Biochemist: What surface does this 80-residue minibinder cover on its target, a cyclophilin TM1367-like domain-containing protein from unclassified Acidobacteriota?

The target sequence is MSGKDATVASERAIRIEADGTRVYAILAATPTADAVWDALPLHGAAQRWGEEVYFDVALKLPLEPEARAEVAVGDLGYWPQGPAIALFFGPTPASPGTTPVAASPVNVFGRITGDATRLARVRAGGKVRLTRLEG

The starting binder is SNEERIAALGKRLESLYPFMSDKLKKKLDEFKESAKEHFKNARELGISKDKALFRFAAPFEAFLNMMEMLIKEEQARAAQ

Predicted complex (target, then binder):
């Protein structure tokens, strides 16, 4: 990579609009992130599972070797069983403590850059839309 | 079938219930409320019953796995 495609030019930023709340995320360098990026814009109806918002997507992707159920606040995950994209912002009903635990392993493909707990107001049925933040 | 899988998980829950402390029964009550909301919201969103059941299986199993782990931890502490 040349110096003129500096870190800013190589980062893939997205906007997440969910039930009137707007947050931003940076995608990781994973095959799942590539597939999600190529499929944007994505939209759906929010569903809740504790401090997790998820919505259906029409992406059929394999689990990656790094897939895990124990994730971090702010992580974006791809859940093959939906298939769905999940936005984690706190404990779920599967969390023994305060950290997020997905129902089964997810491919973590990005992370919310600001305060992910703002997603707490998102209601089931609220509109969710993911778009590229092109600059 | 998705109904059969949910029923099996329900039987697993019944087998764990006698070992739940009051604290863990409170977690179960919270999970039950989350389950009611899941199926209510699925109906309101037009998600088929079969798909709603399919989606509920992994969350239900994950809850039961966590519950079983917590029961075992409480039993281990009580044995000391």
């Amino acid at each position: 990579m040349s110096g003129k495609d500096a870190t800013v030019a190589s980062e893939r930023a997205i906007r997440i609009e969910a039930d009137g709340t707007r947050v931003y995320a940076i995608l990781a360098a994973t095959p799942t992130a590539d597939a999600v990026w190529d499929a944007l814009p994505l939209h759906g109806a929010a569903q809740r599972w504790g401090e997790e918002v998820y919505f259906d997507v029409a992406l059929k992707l394999p689990l990656e070797p790094e897939a895990r159920a124990e994730v971090a606040v702010g992580d974006l995950g791809y859940w093959p069983q939906g298939p769905a994209i999940a936005l984690f912002f706190g404990p779920t009903p599967a969390s023994p403590g305060t950290t997020p635990v997905a129902a089964s392993p997810v491919n973590v493909f990005g992370r919310i850059t600001g305060d992910a707990t703002r997603l707490a107001r998102v209601r089931a049925g609220g509109k969710v839309r993911l778009t590229r933040l092109e600059g | 079938s998705n109904e059969e899988r949910i029923a099996a998980l329900g039987k697993r829950l019944e087998s764990l219930y006698p070992f739940m402390s009051d604290k863990l029964k409170k977690k179960l009550d919270e999970f039950k409320e989350s389950a009611k909301e899941h199926f209510k919201n699925a109906r309101e969103l037009g998600i088929s019953k079969d798909k709603a059941l399919f989606r509920f299986a992994a969350p239900f199993e994950a809850f039961l796995n966590m519950m079983e782990m917590l029961i075992k931890e409480e039993q281990a502490r009580a044995a000391q």

Structural biologist: It covers a patch of strands bearing aromatic and polar side chains, along with neighbouring loops rich in alanine, proline and serine. All the structures and outcomes here are computed, not measured, with each effect drawn from a comparison of predicted interfaces. Every mutant is judged against the parent sequence, meaning the best binder up to that point.

Biochemist: Binder Phe31, in helix 2, grazes target Pro93. Does Phe31 to Glu leave binding intact?

Structural biologist: No, it impairs predicted binding, and the binder cannot be placed reliably. So slight a contact explains little; perhaps the ring supports the binder's own fold.

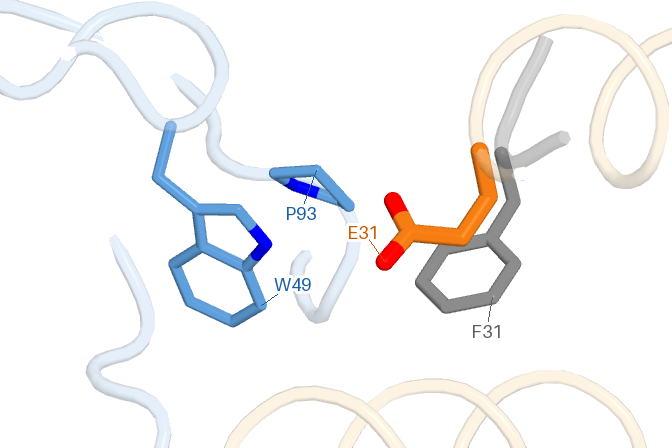
Phe31 to Glu, with the old side chain gray, the new one orange, and target Trp49 and Pro93 blue. Throughout, dashed lines are the polar contacts of just the one model drawn; a bond that most other predictions lack is treated as absent in the text.

Biochemist: In helix 3, Phe63 brushes target Pro93 and Leu70 brushes target Pro96. How does Phe63 to Leu with Leu70 to Val fare?

Structural biologist: Far worse in the prediction, with no dependable binding pose. Shrinking two hydrophobic side chains may loosen the packing, but this mutant cannot separate their effects.

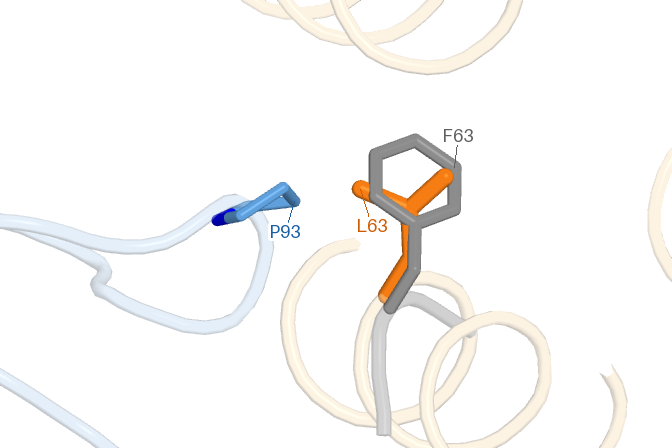
Phe63 to Leu, beside target Pro93.

Biochemist: Phe54, in helix 3, rests against target Gln81. Is the Phe54 to Val mutant a stronger binder than the parent sequence?

Structural biologist: No, it is predicted to be about equivalent. Valine makes no lasting target contact, so the ring's contribution seems dispensable.

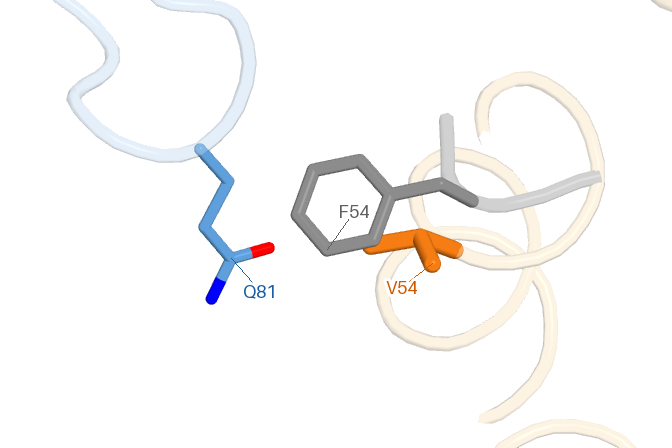
Phe54 to Val, beside target Gln81.

Biochemist: And if that same ring on target Gln81 is replaced through Phe54 to Arg, is binding stronger or weaker?

Structural biologist: Neither; the modelled binding is about equal. Arginine only skims target Gln81 and Gly82, which again suggests a tolerant position. Phe54 stays.

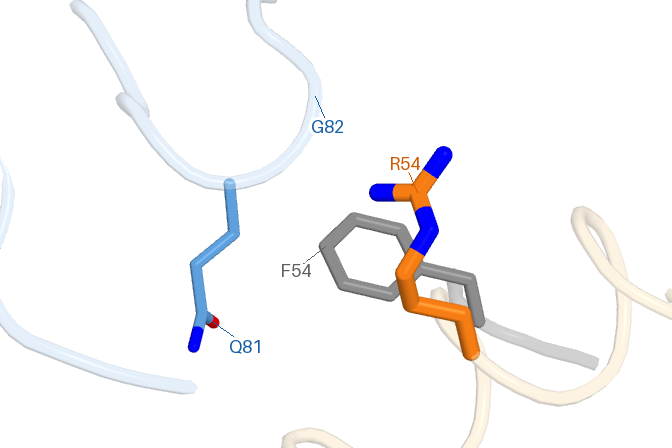
Phe54 to Arg, with target Gln81 and Gly82.

Biochemist: Pro59, in helix 3, lies against target Trp49 and Ala103. Does Pro59 to Val damage binding?

Structural biologist: It doesn't; predicted binding holds steady. Valine keeps both contacts, and binder Arg55 gains one with target Trp79. One small nonpolar residue apparently substitutes for another, and the parent sequence is unchanged.

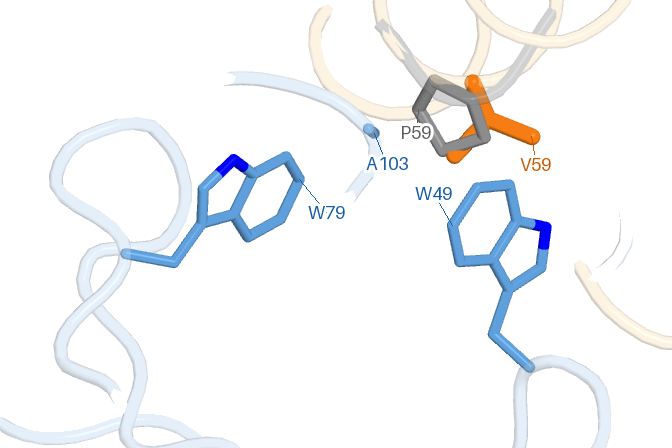
Pro59 to Val, with target Trp49, Trp79 and Ala103.

Biochemist: A turn further along, Ala62 sits against target Ala103. Does binding survive Ala62 to Glu?

Structural biologist: No, it is predicted to be badly impaired, and no convincing complex forms. A spot that fits a methyl group probably lacks room for a longer side chain and the water its charge needs.

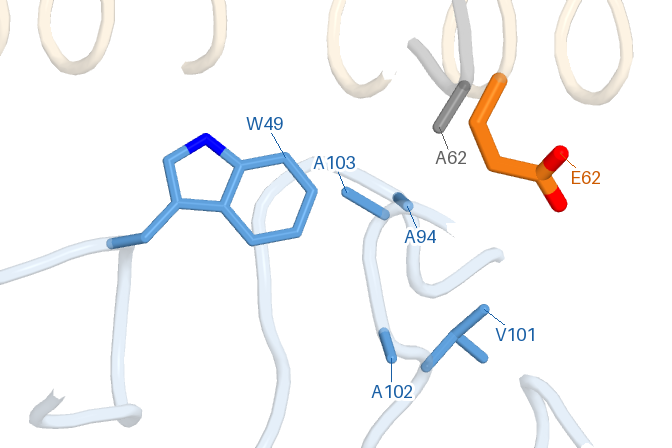
Ala62 to Glu, with target Trp49, Ala94, Val101, Ala102 and Ala103.

Biochemist: Met66, in helix 3, stretches across target Ala94, Ser95 and Pro96. How does Met66 to Ser compare with the parent sequence?

Structural biologist: It is predicted to fare worse, and its placement is uncertain. Short, polar serine presumably cannot cover that loop as flexible, hydrophobic methionine does.

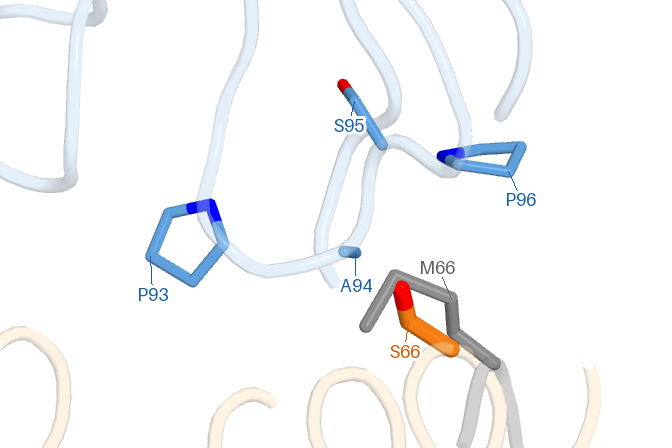
Met66 to Ser, by the target loop from Pro93 to Pro96.

Biochemist: Ala58, in helix 3, just reaches target Trp79, Ala103 and Ser104. Does Ala58 to Phe make a stronger binder?

Structural biologist: Yes, stronger in the prediction. The ring settles against target Trp79 and Gln81, probably filling space that alanine leaves empty, although binder Asn41 loses its contact with target Ala124. Phe58 joins the parent sequence.

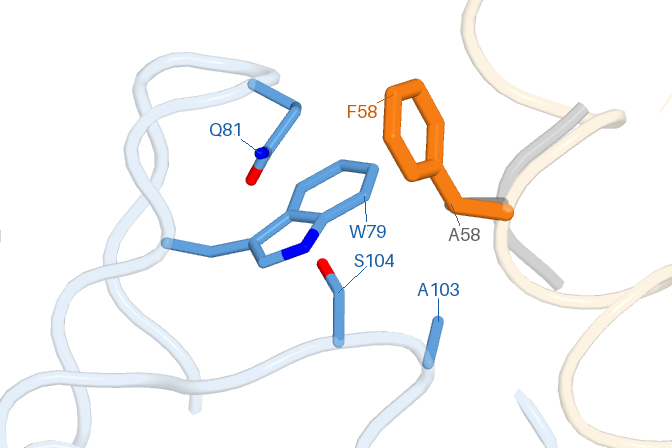
Ala58 to Phe, with target Trp79, Gln81, Ala103 and Ser104.

Biochemist: Ser34, in helix 2, lightly touches target Trp49 and Pro93, while Met66 covers target Ala94 through Pro96. Is Ser34 to Leu with Met66 to Tyr stronger or weaker?

Structural biologist: Much weaker, as computed, with no trustworthy pose. Both mutations add bulk near the same target loop, so crowding is plausible, but either could be responsible.

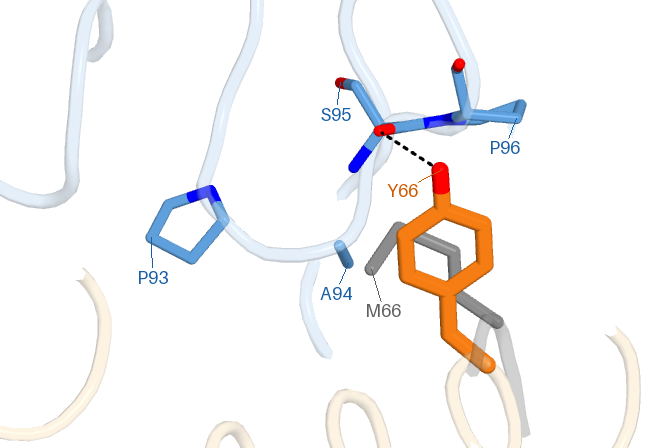
Met66 to Tyr, by the target loop from Pro93 to Pro96.

Biochemist: Leu45, in helix 2, leans on target Gln47, and Ala62 on target Ala103. Does Leu45 to Pro with Ala62 to Arg harm binding?

Structural biologist: It does; predicted binding suffers greatly, and the arrangement of the complex is unresolved. Proline may disrupt helix 2, and arginine may be too large for position 62, as glutamate seems to be. Their shares are unknown.

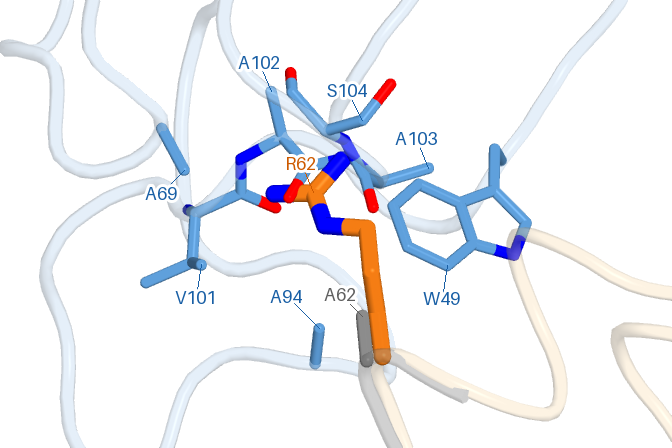
Ala62 to Arg, laid onto the parent's pose, with nearby target residues including Trp49, Ala94 and Ala103.

Biochemist: Ile47, in a binder loop, grazes target Gln47, and Asp50, in helix 3, has no regular target partner. Does Ile47 to Leu with Asp50 to Glu leave binding intact?

Structural biologist: Yes, essentially untouched in the prediction. Neither new residue holds a target contact, and binder Arg55 loses a hydrogen bond to the backbone of target Gly82. These conservative, peripheral mutations are not kept.

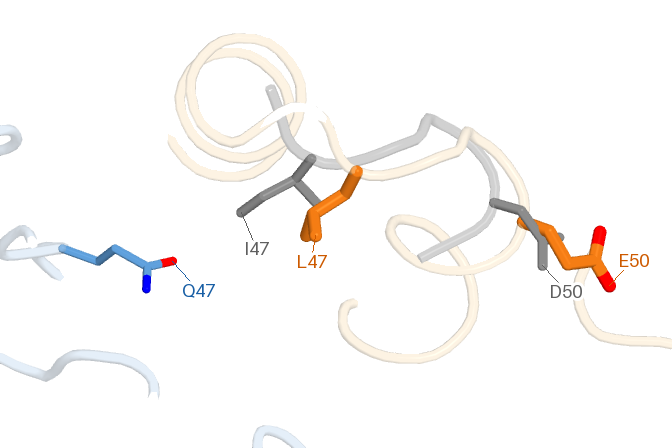
Ile47 to Leu and Asp50 to Glu, with target Gln47.

Biochemist: Back at Ser34, with its light touch on target Trp49 and Pro93, how does Ser34 to Thr fare?

Structural biologist: Its predicted binding is worse. Threonine sits more closely against target Pro93, so the contacts don't explain the loss.

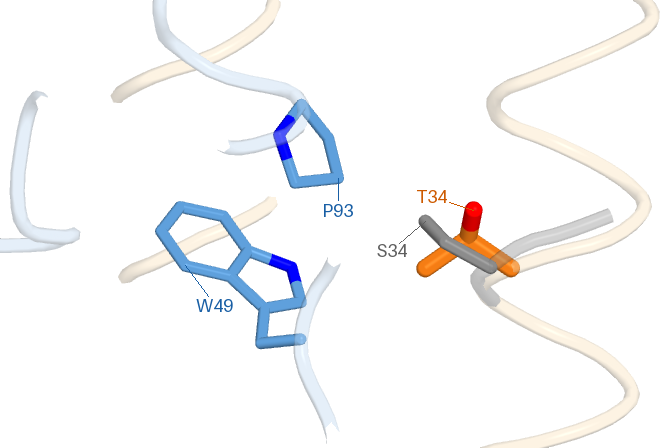
Ser34 to Thr, with target Trp49 and Pro93.

Biochemist: Leu70 still only brushes target Pro96. Is the Leu70 to Phe mutant a stronger binder?

Structural biologist: No, it is predicted to be far weaker, and it finds no reliable position on the target. The rigid ring may fit poorly beside that loop or among the binder's helices, though leucine's faint contact offers little evidence.

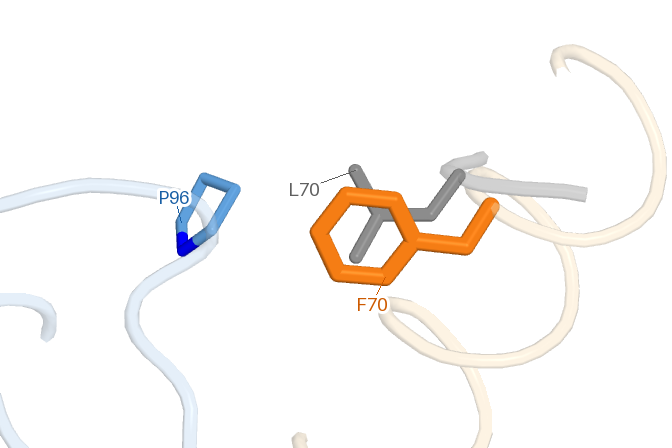
Leu70 to Phe, beside target Pro96.

Biochemist: Gly10, in helix 1, and Arg43, in helix 2, make no persistent contact with the target. Which word suits Gly10 to Ala with Arg43 to Glu, stronger or weaker?

Structural biologist: Neither; computed binding is about equal. The new residues also stay off the target, which probably explains why even a charge reversal matters little. Neither is carried forward.

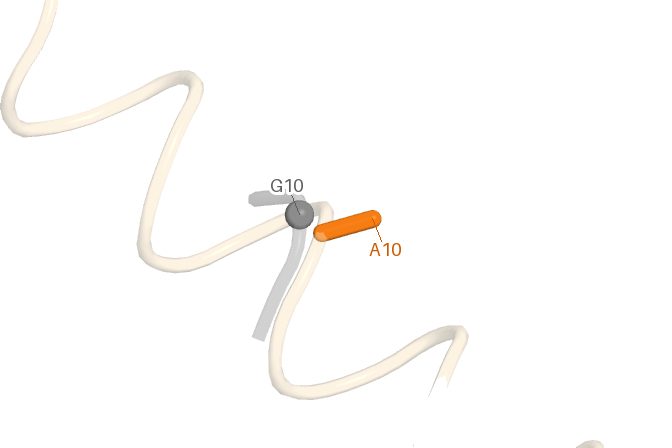
Gly10 to Ala, with no target residue near enough to draw.

Biochemist: Ser34 skims target Trp49 and Pro93, and Pro59 rests on target Trp49 and Ala103. Does Ser34 to Thr with Pro59 to Lys damage binding?

Structural biologist: It doesn't; predicted binding improves greatly. Thr34 presses on target Pro93, while Lys59 lies against target Trp49 and hydrogen bonds to target Tyr54. Binder Phe58 gives up its contact with target Trp79. Since Thr34 alone is unfavorable, lysine probably drives the gain, its hydrocarbon stem covering one ring while its amino group reaches a polar partner that proline and valine cannot bond to. Both mutations enter the parent sequence.

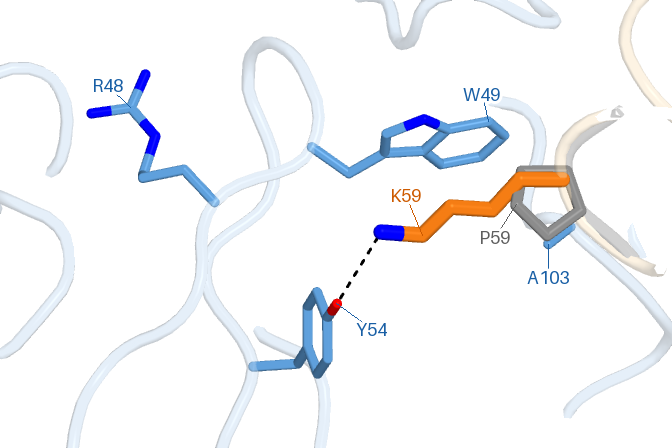
Pro59 to Lys, with target Arg48, Trp49, Tyr54 and Ala103.

Biochemist: Phe54 rests on target Gln81. Its neighbour Arg55 forms a salt bridge with target Asp56, lies against target Trp79 and Gly82, and hydrogen bonds to that glycine's backbone. Does Phe54 to Leu with Arg55 to Lys preserve binding?

Structural biologist: Yes, predicted binding is essentially unchanged. Leu54 only grazes target Gln81, and Lys55 keeps the salt bridge and packing without the backbone bond. Binder Thr34 and Leu70 lose their packing on target Pro93 and Pro96, respectively. A long, positive side chain may be enough at 55, but the parent sequence stands.

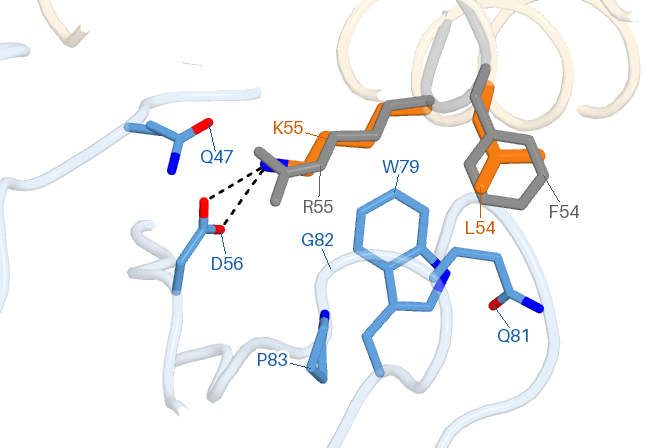
Arg55 to Lys and Phe54 to Leu, with target residues including Asp56, Trp79, Gln81 and Gly82.

Biochemist: Leu70 now sits against target Pro96. How does Leu70 to Val fare by itself?

Structural biologist: About equally in the prediction, so leucine stays. Valine just reaches target Pro96, binder Met66 loses contact with target Ser95, and binder Lys27 gains a hydrogen bond to that serine's backbone. This points to Phe63 to Leu as the likelier problem in the earlier pair, although the parent sequence differs.

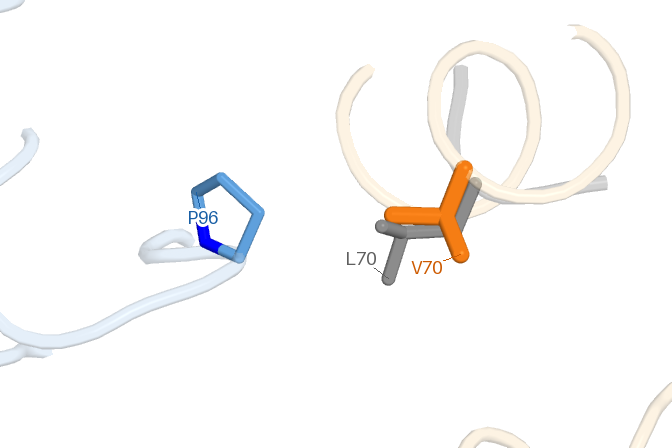
Leu70 to Val, beside target Pro96.

Biochemist: Leu24, in helix 2, has no consistent target contact, while Lys59 engages target Trp49 and Tyr54. Does Leu24 to Asp with Lys59 to Ile give a stronger binder?

Structural biologist: No, a far weaker one is predicted. Ile59 still meets target Trp49 but cannot hydrogen bond to target Tyr54. Binder Met66 and Leu70 also lose their packing on target Ser95 and Pro96, respectively. The missing bond may matter, but Asp24, though off the interface, could destabilize its helix, so neither mutation takes sole blame.

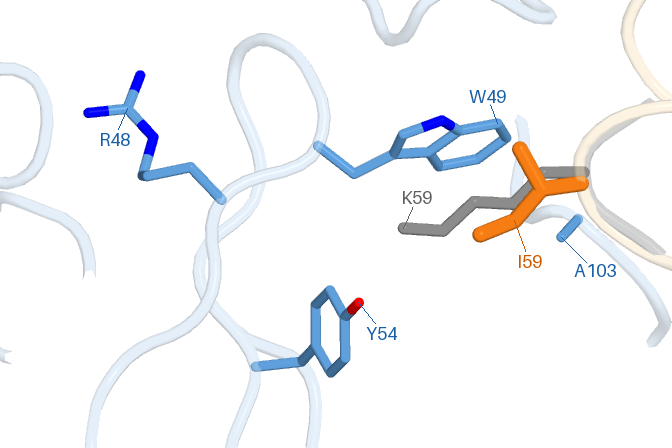
Lys59 to Ile, with target Arg48, Trp49, Tyr54 and Ala103.

Biochemist: Which design comes out best overall?

Structural biologist: The one carrying Ser34 to Thr, Ala58 to Phe and Pro59 to Lys. Its predicted binding is far better than the starting binder's, and its interface is modelled with confidence.

Its sequence is SNEERIAALGKRLESLYPFMSDKLKKKLDEFKETAKEHFKNARELGISKDKALFRFAFKFEAFLNMMEMLIKEEQARAAQ

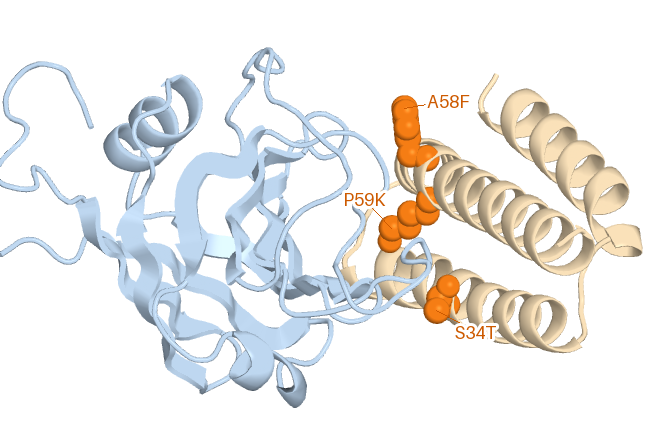
The final complex, with the target pale blue, the binder pale orange, and side chains that differ from the start as orange spheres.

Biochemist: So what does this target want from a binder?

Structural biologist: The predictions favor an interface carried mainly by helix 3. They favor a long, positive residue at binder position 55 to pair with target Asp56, an aromatic ring at 58 against target Gln81 and Ser104, and lysine at 59 to cover target Trp49 and reach target Tyr54. Further along, they favor a small alanine at 62 facing target Ala103, methionine at 66 across target Ala94 through Pro96, and methionine at 69 with leucine or valine at 70 beside that proline. From helix 2, Leu45 meets target Gln47 and Thr34 meets target Pro93, though threonine shows no benefit alone. Binder position 54 accepts varied side chains.

The predictions argue against glutamate at binder positions 31 and 62, serine at 66 and phenylalanine at 70. More tentatively, because the evidence comes from paired mutations, they also discourage shrinking Phe63, putting large side chains at 34 or 62 or a ring at 66, and placing proline at 45 or aspartate at 24.